# Substitutions in a minibinder against L-ectoine synthase

The target is L-ectoine synthase from Saccharopolyspora erythraea.

Target sequence: MIVRTLEEIEDTDADIKTENWRSKRIVLAREKVGFSVHETTLYAGTVNDFWYANHIEAVFVFEGEGEITDKATGETHQLKPGSLYLLNNHDKHQVRPKTDMRTVCVFNPPVTGREVHDENGVYPVIVEDEEEAAS

Starting binder sequence: SEVYKILKKFFGGKKGLLDELLKESKEVAEEYKNDSKEKRMKAVRSMAFSFVDNMYYGNGILTKKQVDKVKKFLKNDENFKKKIELAVQ

This is the structural model for those sequences.
């Protein structure tokens, strides 16, 4: 049995902060339970393009309001506390919070933050890491 | 230089990351066409940072270091203007 609090996660390596969102990873890939669980805050007024090419994601909104657009169909759905969306086809989507949106996110397989595209079955053109002359 | 090579990476096909970012930027700008230019460009900038972050956190096309370099480049207003804003006007 593992019990964690958000307070234990704060300001650790499991607390990921960006300009648009903050994700506190409560259940990690290293627990080897087949999924990861995150508390994610999407900040009010941001526009967020998301695509998880190698994971199925379920997102439950427990605080705040916003919109989600399916990039394949152009359909837009309103989000409020109690809303859940399931990205069961690796769906490209855009989330636009009206207020800070607090969510619980579940990923299968778990998100590590070190996804290797070759191992995930996605084979984009590999960009070399060689430095070039200043241009 | 290095940011330029990163932006030339392909994304889900034969188009580079910059081409996809510009496509998404135009779509956001159109959505905000009835808002002020300031609000419209703020929305495009917000989307651009999410798009770049997703290259690491969502699909692993870029490394974390590559994402950080691209975001630092785009945080400079002149770079953002030249690469994104002028193309979506």
């Amino acid at each position: 049995m593992i019990v964690r609090t958000l307070e234990e996660i704060e300001d650790t390596d499991a607390d990921i902060k960006t300009e648009n969102w903050r994700s506190k990873r409560i259940v990690l890939a290293r627990e080897k339970v087949g999924f990861s669980v995150h508390e994610t805050t999407l900040y009010a007024g941001t526009v967020n393009d998301f695509w998880y090419a190698n994971h199925i994601e379920a997102v439950f909104v427990f605080e705040g309001e916003g919109e989600i657009t399916d990039k394949a169909t152009g359909e837009t759905h309103q989000l409020k506390p109690g809303s859940l969306y399931l990205l069961n086809n690796h769906d490209k989507h855009q989330v636009r919070p009206k207020t800070d949106m607090r969510t619980v996110c579940v990923f299968n397989p778990p998100v590590t933050g070190r996804e290797v595209h070759d191992e995930n079955g996605v084979y984009p053109v590999i960009v070399e890491d060689e430095e070039e002359a200043a241009s | 230089s290095e940011v330029y090579k990163i932006l030339k990476k392909f994304f889900g096909g034969k188009k580079g990351l910059l081409d996809e970012l510009l496509k998404e930027s135009k779509e956001v700008a159109e959505e905000y066409k009835n808002d002020s230019k300031e609000k419209r460009m703020k929305a495009v900038r917000s989307m651009a940072f999410s798009f770049v972050d997703n290259m690491y956190y969502g699909n692993g096309i870029l490394t974390k270091k590559q994402v950080d370099k691209v975001k630092k480049f785009l945080k400079n207003d002149e770079n953002f203007k030249k690469k994104i804003e002028l193309a979506v006007q």

All structures here are computed, and the binding effects are predictions that no experiment has checked.

1. What happens when the binder receives p.Phe10Tyr and p.Met47Gln? Phe10, in helix 1, has no stable target contact, while Met47, in helix 3, lies against target Val47 and Asp49 and shares a backbone hydrogen bond with that valine. The pair is predicted to be tolerated, and the starting design remains the current lead. Gln47 keeps those contacts and adds a hydrogen bond to target Asp49, perhaps only repaying the cost of taking its amide out of water.

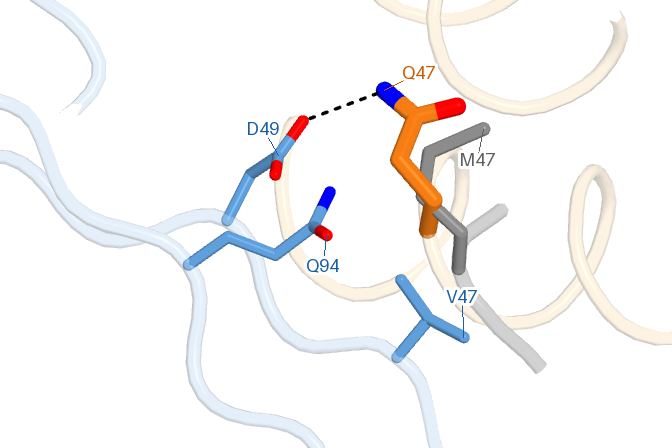
Binder p.Met47Gln, with the old side chain gray, the new one orange, and target Val47, Asp49 and Gln94 blue. Only one of the repeated predictions is pictured each time, with dashes for its possible hydrogen bonds; the text counts only contacts that most of the models share.

2. How does a mutant with p.Phe10Leu and p.Gly58His fare? Phe10 has no steady partner, and Gly58, in helix 3, grazes target Trp51, Tyr52 and Ala53. This mutant outperforms the start in silico and becomes the current lead. The binder shifts, and His58 meets target Trp21, Phe50 and Tyr52, while Leu10 makes no lasting contact. Ring packing may help, but Leu10 could equally act through the binder's own fold.

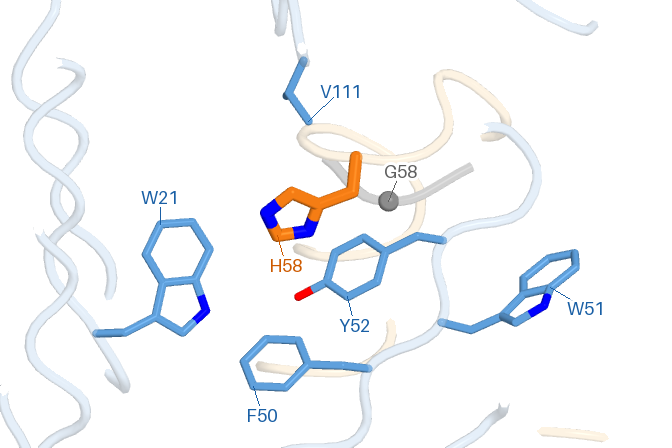
Binder p.Gly58His among target Trp21, Phe50, Trp51 and Tyr52.

3. What do p.Glu27Ala and p.Tyr32Phe do in helix 2? Glu27 forms a salt bridge with target Lys71, and Tyr32 brushes target Val47 and Arg96. Predicted binding hardly changes, so neither is kept. The bridge disappears and Phe32 settles against target Val47. Binder Glu24 also pairs with target Lys71, which may cushion the loss.

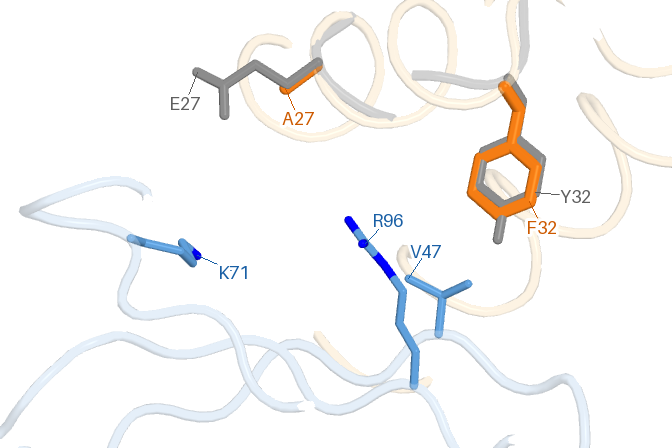
Binder p.Tyr32Phe and p.Glu27Ala with target Val47, Lys71 and Arg96.

4. What if p.Met47Gln accompanies p.His58Gly? Met47 rests on target Val47 and Asp49, and His58 on target Trp21, Phe50 and Tyr52. In silico, the mutant is about level with the current lead, which stays. Gln47 again bonds to target Asp49, while Gly58 gives up the ring packing. The effects may cancel, or both may be small.

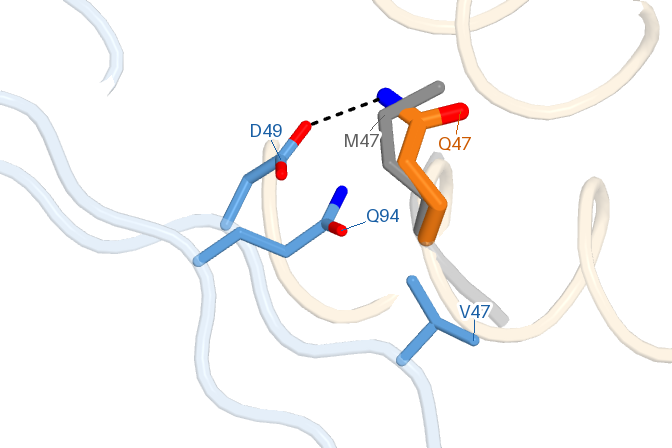
Binder p.Met47Gln beside target Val47, Asp49 and Gln94.

5. What follows from p.Gly60Ile and p.Lys71Asn? Gly60 sits in a loop without steady target contact, and binder Lys71, in helix 4, forms a salt bridge with target Glu19. The pair is predicted to be severely damaging and is discarded. Ile60 reaches target Pro124, the bridge is lost and the binder moves. A branched side chain may strain a loop suited to glycine, though the lost charge could contribute.

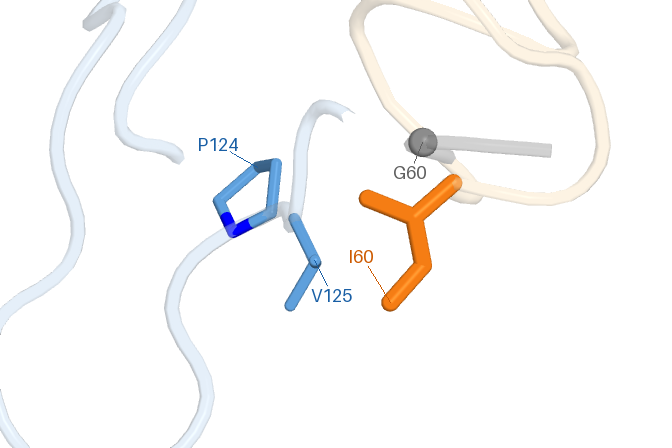
Binder p.Gly60Ile near target Pro124 and Val125.

6. How does helix 3 respond to p.Ala43Met and p.Met47Gln? Ala43 only skims target Val47, whereas Met47 contacts both that valine and target Asp49. Affinity is expected to stay about the same, and the current lead stands. Met43 now leans on target Val47 and Gln47 bonds to target Asp49, but these additions bring no evident benefit.

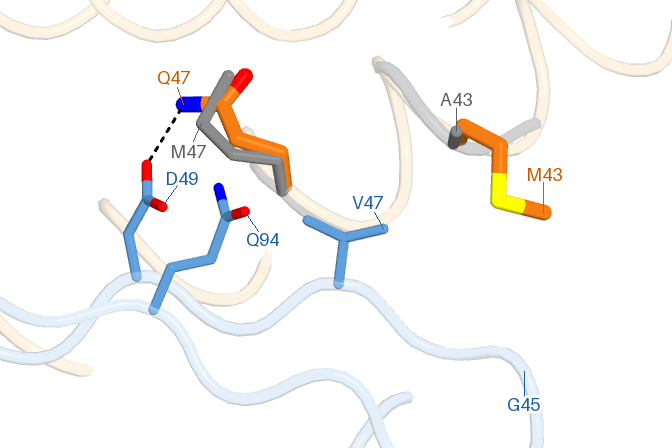
Binder p.Met47Gln and p.Ala43Met with target Gly45, Val47, Asp49 and Gln94.

7. What is the effect of p.Lys8Glu with p.His58Gly? Lys8, in helix 1, has no steady partner, and His58 touches target Trp21, Phe50 and Tyr52. The substitutions are predicted to be tolerated but are not adopted. Glu8 makes no lasting contact, and Gly58 just grazes target Trp51, Tyr52 and His55. This suggests that the binder's histidine is dispensable.

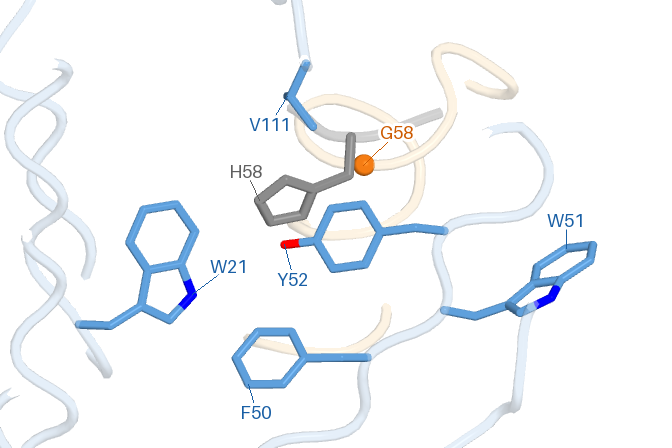
Binder p.His58Gly with target Trp21, Phe50, Trp51 and Tyr52.

8. What comes of p.Ser50Asn and p.Asp53Ile in helix 3? Ser50 touches target Asn48 and hydrogen-bonds to the backbone of target Asp49, while Asp53 lies against target Thr18, near the like charge of target Glu19. The pair is expected to reduce affinity sharply and is dropped. No reliable bound arrangement emerges, so new contacts cannot be read. Isoleucine may suit these polar surroundings poorly, although this mutant cannot separate the substitutions.

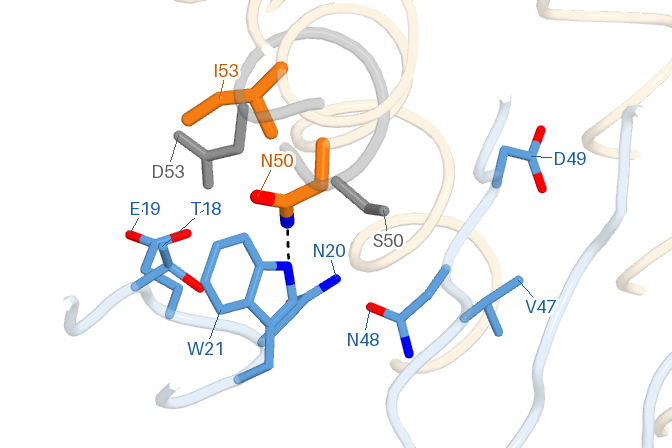
Binder p.Ser50Asn and p.Asp53Ile with target Thr18, Glu19, Asn48 and Asp49.

9. Where do p.Tyr32Phe and p.Phe49Ile leave the design? Tyr32 lightly touches target Val47 and Arg96, and Phe49, in helix 3, rests against target Glu19. The computed result is roughly neutral, leaving the current lead in place. Phe32 sits more firmly on its partners, and Ile49 still meets target Glu19, so a ring seems unnecessary at position 49. Binder Lys71 loses its salt bridge in the shifted complex without an obvious net cost.

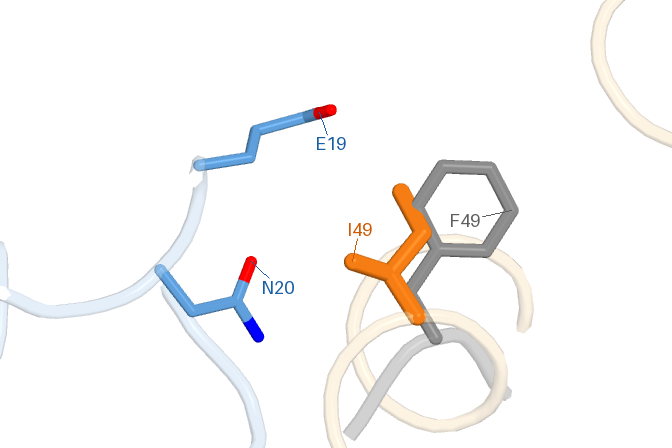
Binder p.Phe49Ile beside target Glu19 and Asn20.

10. How do p.Glu20Ala and p.His58Tyr compare with the current lead? Glu20, in helix 2, pairs with target Lys92, and His58 contacts target Trp21, Phe50 and Tyr52. The mutant performs similarly in silico and is set aside. The salt bridge goes, while Tyr58 spreads across target Trp21, Tyr52, Phe107 and Val111. Broader packing might offset the loss, or neither may matter much.

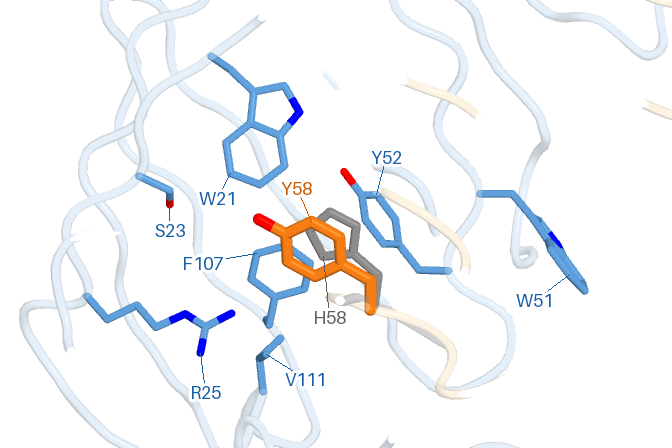
Binder p.His58Tyr among target Trp21, Tyr52, Phe107 and Val111.

11. What about p.Glu31Trp with p.His58Met? Glu31, in helix 2, forms a salt bridge with target Arg96, and His58 sits among the target's aromatic rings. Together they are predicted to diminish binding, and neither is retained. Trp31 lies against target Arg96 without complementing its charge, Met58 keeps only target Tyr52, and the binder shifts. Since even glycine is tolerated at 58, the substitution at 31 is the likelier cause.

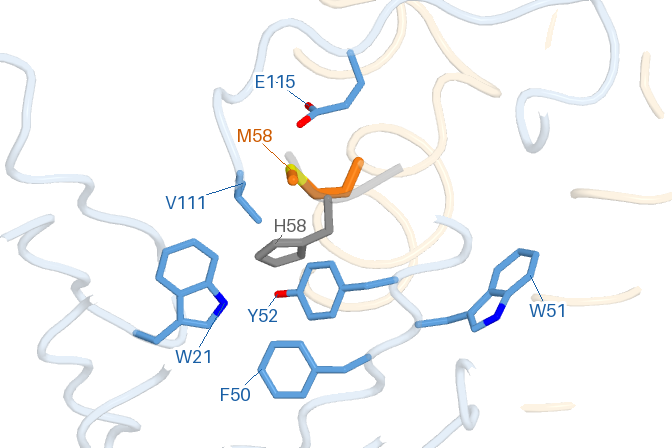
Binder p.His58Met with target Trp21, Phe50, Tyr52 and Glu115.

12. What happens with p.Glu24Lys and p.Ser50Lys? Glu24, in helix 2, bridges to target Lys71 near target Asp49, whose backbone hydrogen-bonds with binder Ser50. This mutant underperforms by a wide margin in silico and is rejected. Its placement on the target is too uncertain to assign contacts. Lys24 may repel target Lys71, and Lys50 may be too long for a site so near the target strand.

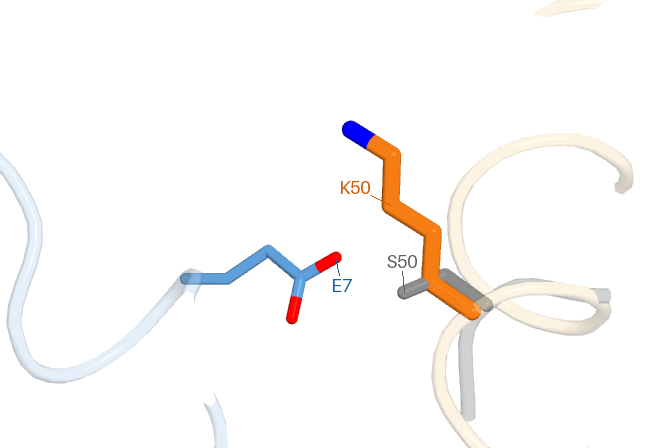
Binder p.Ser50Lys with target Glu7, the old binder superimposed on the new pose.

13. What results from p.Met47Gln plus p.Lys83Phe? Met47 contacts target Val47 and Asp49, while Lys83, in helix 5, has no stable target partner. The combination is predicted to be advantageous and becomes the current lead. The binder shifts, Gln47 adds its hydrogen bond to target Asp49, and Phe83 makes no steady contact. Earlier Gln47 mutants are neutral, so Phe83 may help indirectly, but the contacts do not explain the gain.

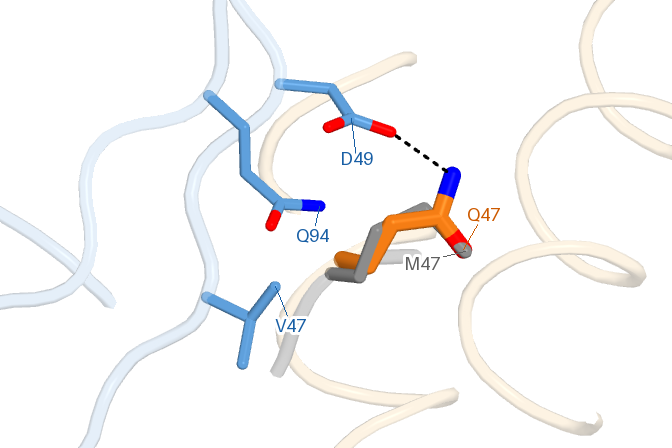
Binder p.Met47Gln with target Val47, Asp49 and Gln94.

14. How does the design take p.Ser46Gln and p.Gly60Trp? Ser46, in helix 3, hydrogen-bonds to target Asn20 and the backbone of target Val47, while Gly60 has no steady partner. The pair is expected to reduce affinity and is not carried forward. Gln46 touches target Thr46 but loses the side-chain bond to target Asn20, and Trp60 reaches target Val111, Gly113 and Arg114. Losing serine's bond or glycine's flexibility may outweigh these new contacts.

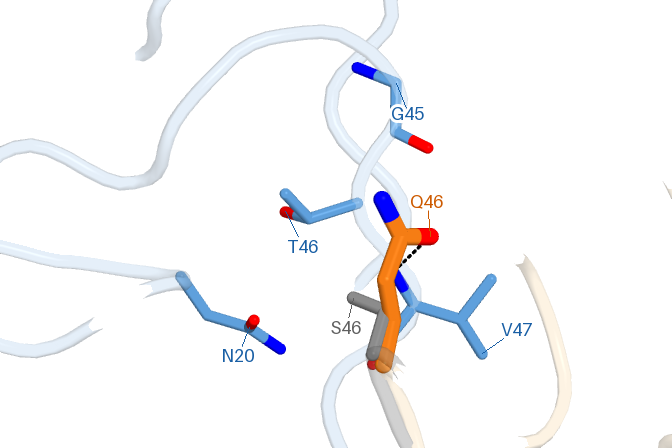
Binder p.Ser46Gln beside target Asn20, Gly45, Thr46 and Val47.

15. What does p.Ser50Asn do alongside p.Gln66Asn? Ser50 contacts target Asn48 and the backbone of target Asp49, and Gln66, in helix 4, has no lasting contact. This pair is predicted to be tolerated, and the current lead is unchanged. Asn50 preserves serine's contacts, touches target Phe50 and bonds to target Trp21, while Asn66 brushes target Ile126. That points to p.Asp53Ile as the likely problem in mutant 8, although the backgrounds differ.

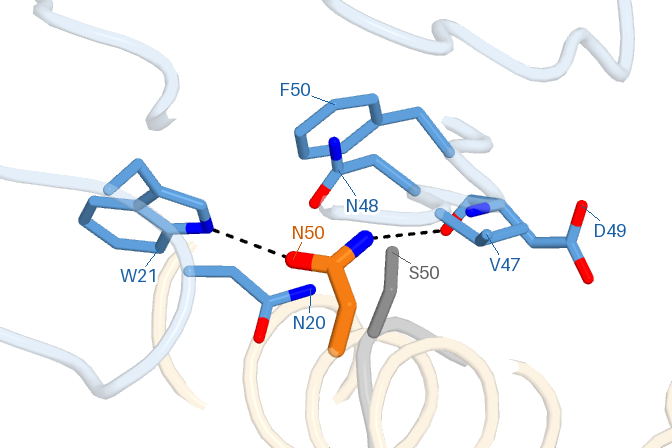
Binder p.Ser50Asn with target Trp21, Asn48, Asp49 and Phe50.

16. What is the outcome of p.Val28Ser and p.Asn54Trp? Val28, in helix 2, skims target Val47 and Gln94, while Asn54, in helix 3, lies on target Phe50 and hydrogen-bonds to the backbone of target Trp51. The substitutions are predicted to diminish binding greatly and are discarded. The modeled complex is too uncertain to interpret. Tryptophan plausibly crowds the target strand and breaks the amide's bond, and Ser28 might also weaken the binder's fold.

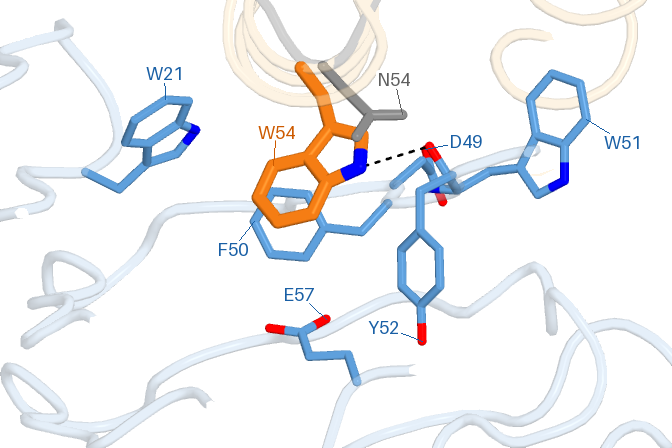
Binder p.Asn54Trp with target Trp21, Phe50, Trp51 and Tyr52.

17. What if p.Lys37Glu joins p.His58Gly? Lys37, in helix 3, has no steady partner, and His58 now touches target Trp21 and Tyr52. The mutant is expected to enhance affinity slightly and becomes the current lead. Glu37 makes no lasting contact, and Gly58 grazes target Tyr52 and His55. As the binder shifts, its Glu31 pairs with target Arg96, Ser50 bonds to the backbone of target Val47, and Phe51 meets target Asp49. This reseating may explain the small gain.

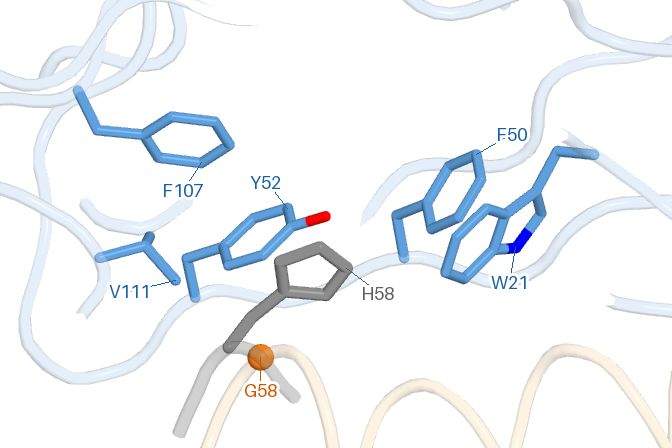
Binder p.His58Gly among target Trp21, Phe50, Tyr52 and Val111.

18. How do p.Tyr57Lys and p.Lys75Arg fare? Tyr57, in helix 3, rests on target Ile16 and Trp21, and Lys75, in helix 4, forms a salt bridge with target Glu19. The pair is predicted to be highly damaging, so the current lead stays. Arg75 preserves the bridge, but Lys57 loses target Ile16 and the binder shifts. Replacing a ring with a charge on this hydrophobic patch is the more plausible cause.

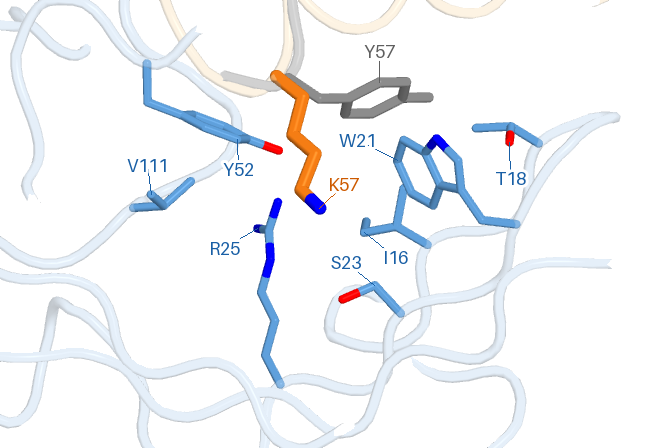
Binder p.Tyr57Lys with target Ile16, Thr18, Trp21 and Arg25.

The best design overall is mutant 17, which carries p.Phe10Leu, p.Lys37Glu, p.Met47Gln and p.Lys83Phe, with position 58 back at glycine. It far outperforms the start in silico, and its interface is predicted with confidence.

Final binder sequence: SEVYKILKKLFGGKKGLLDELLKESKEVAEEYKNDSEEKRMKAVRSQAFSFVDNMYYGNGILTKKQVDKVKKFLKNDENFKKFIELAVQ

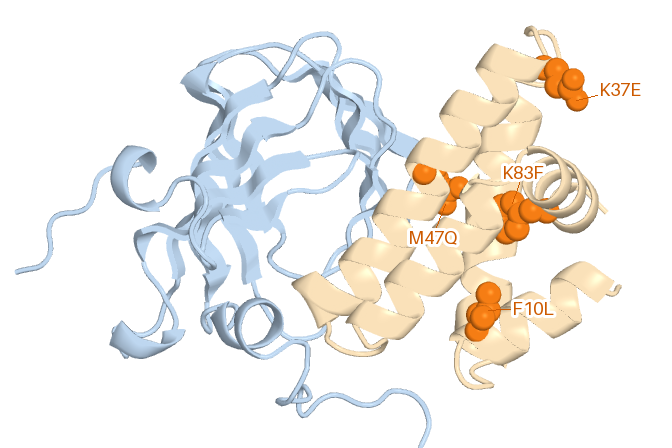
The final complex, with the target pale blue, the binder pale orange and side chains that differ from the start as orange spheres.

The predictions favor a binder whose helix 3 lays polar side chains along the target stretch from Val47 to Trp51: serine at 46, glutamine or the nonpolar methionine at 47, serine or asparagine at 50, and asparagine at 54. They also favor Tyr57 against target Ile16 and Trp21, Asp53 beside target Thr18, and glycine at loop position 60. Around this center, helix 2 glutamates complement target Lys71, Lys92 and Arg96, and helix 4 lysines face target Glu19, although some of these bridges appear dispensable. Position 58 needs no large side chain.

The patterns to avoid, all inferred from paired substitutions, are bulk at binder positions 46, 54 and 60, lysine at 24, 50 and 57, and hydrophobic replacements for binder Glu31 and Asp53. Added contacts alone are a poor guide to predicted affinity.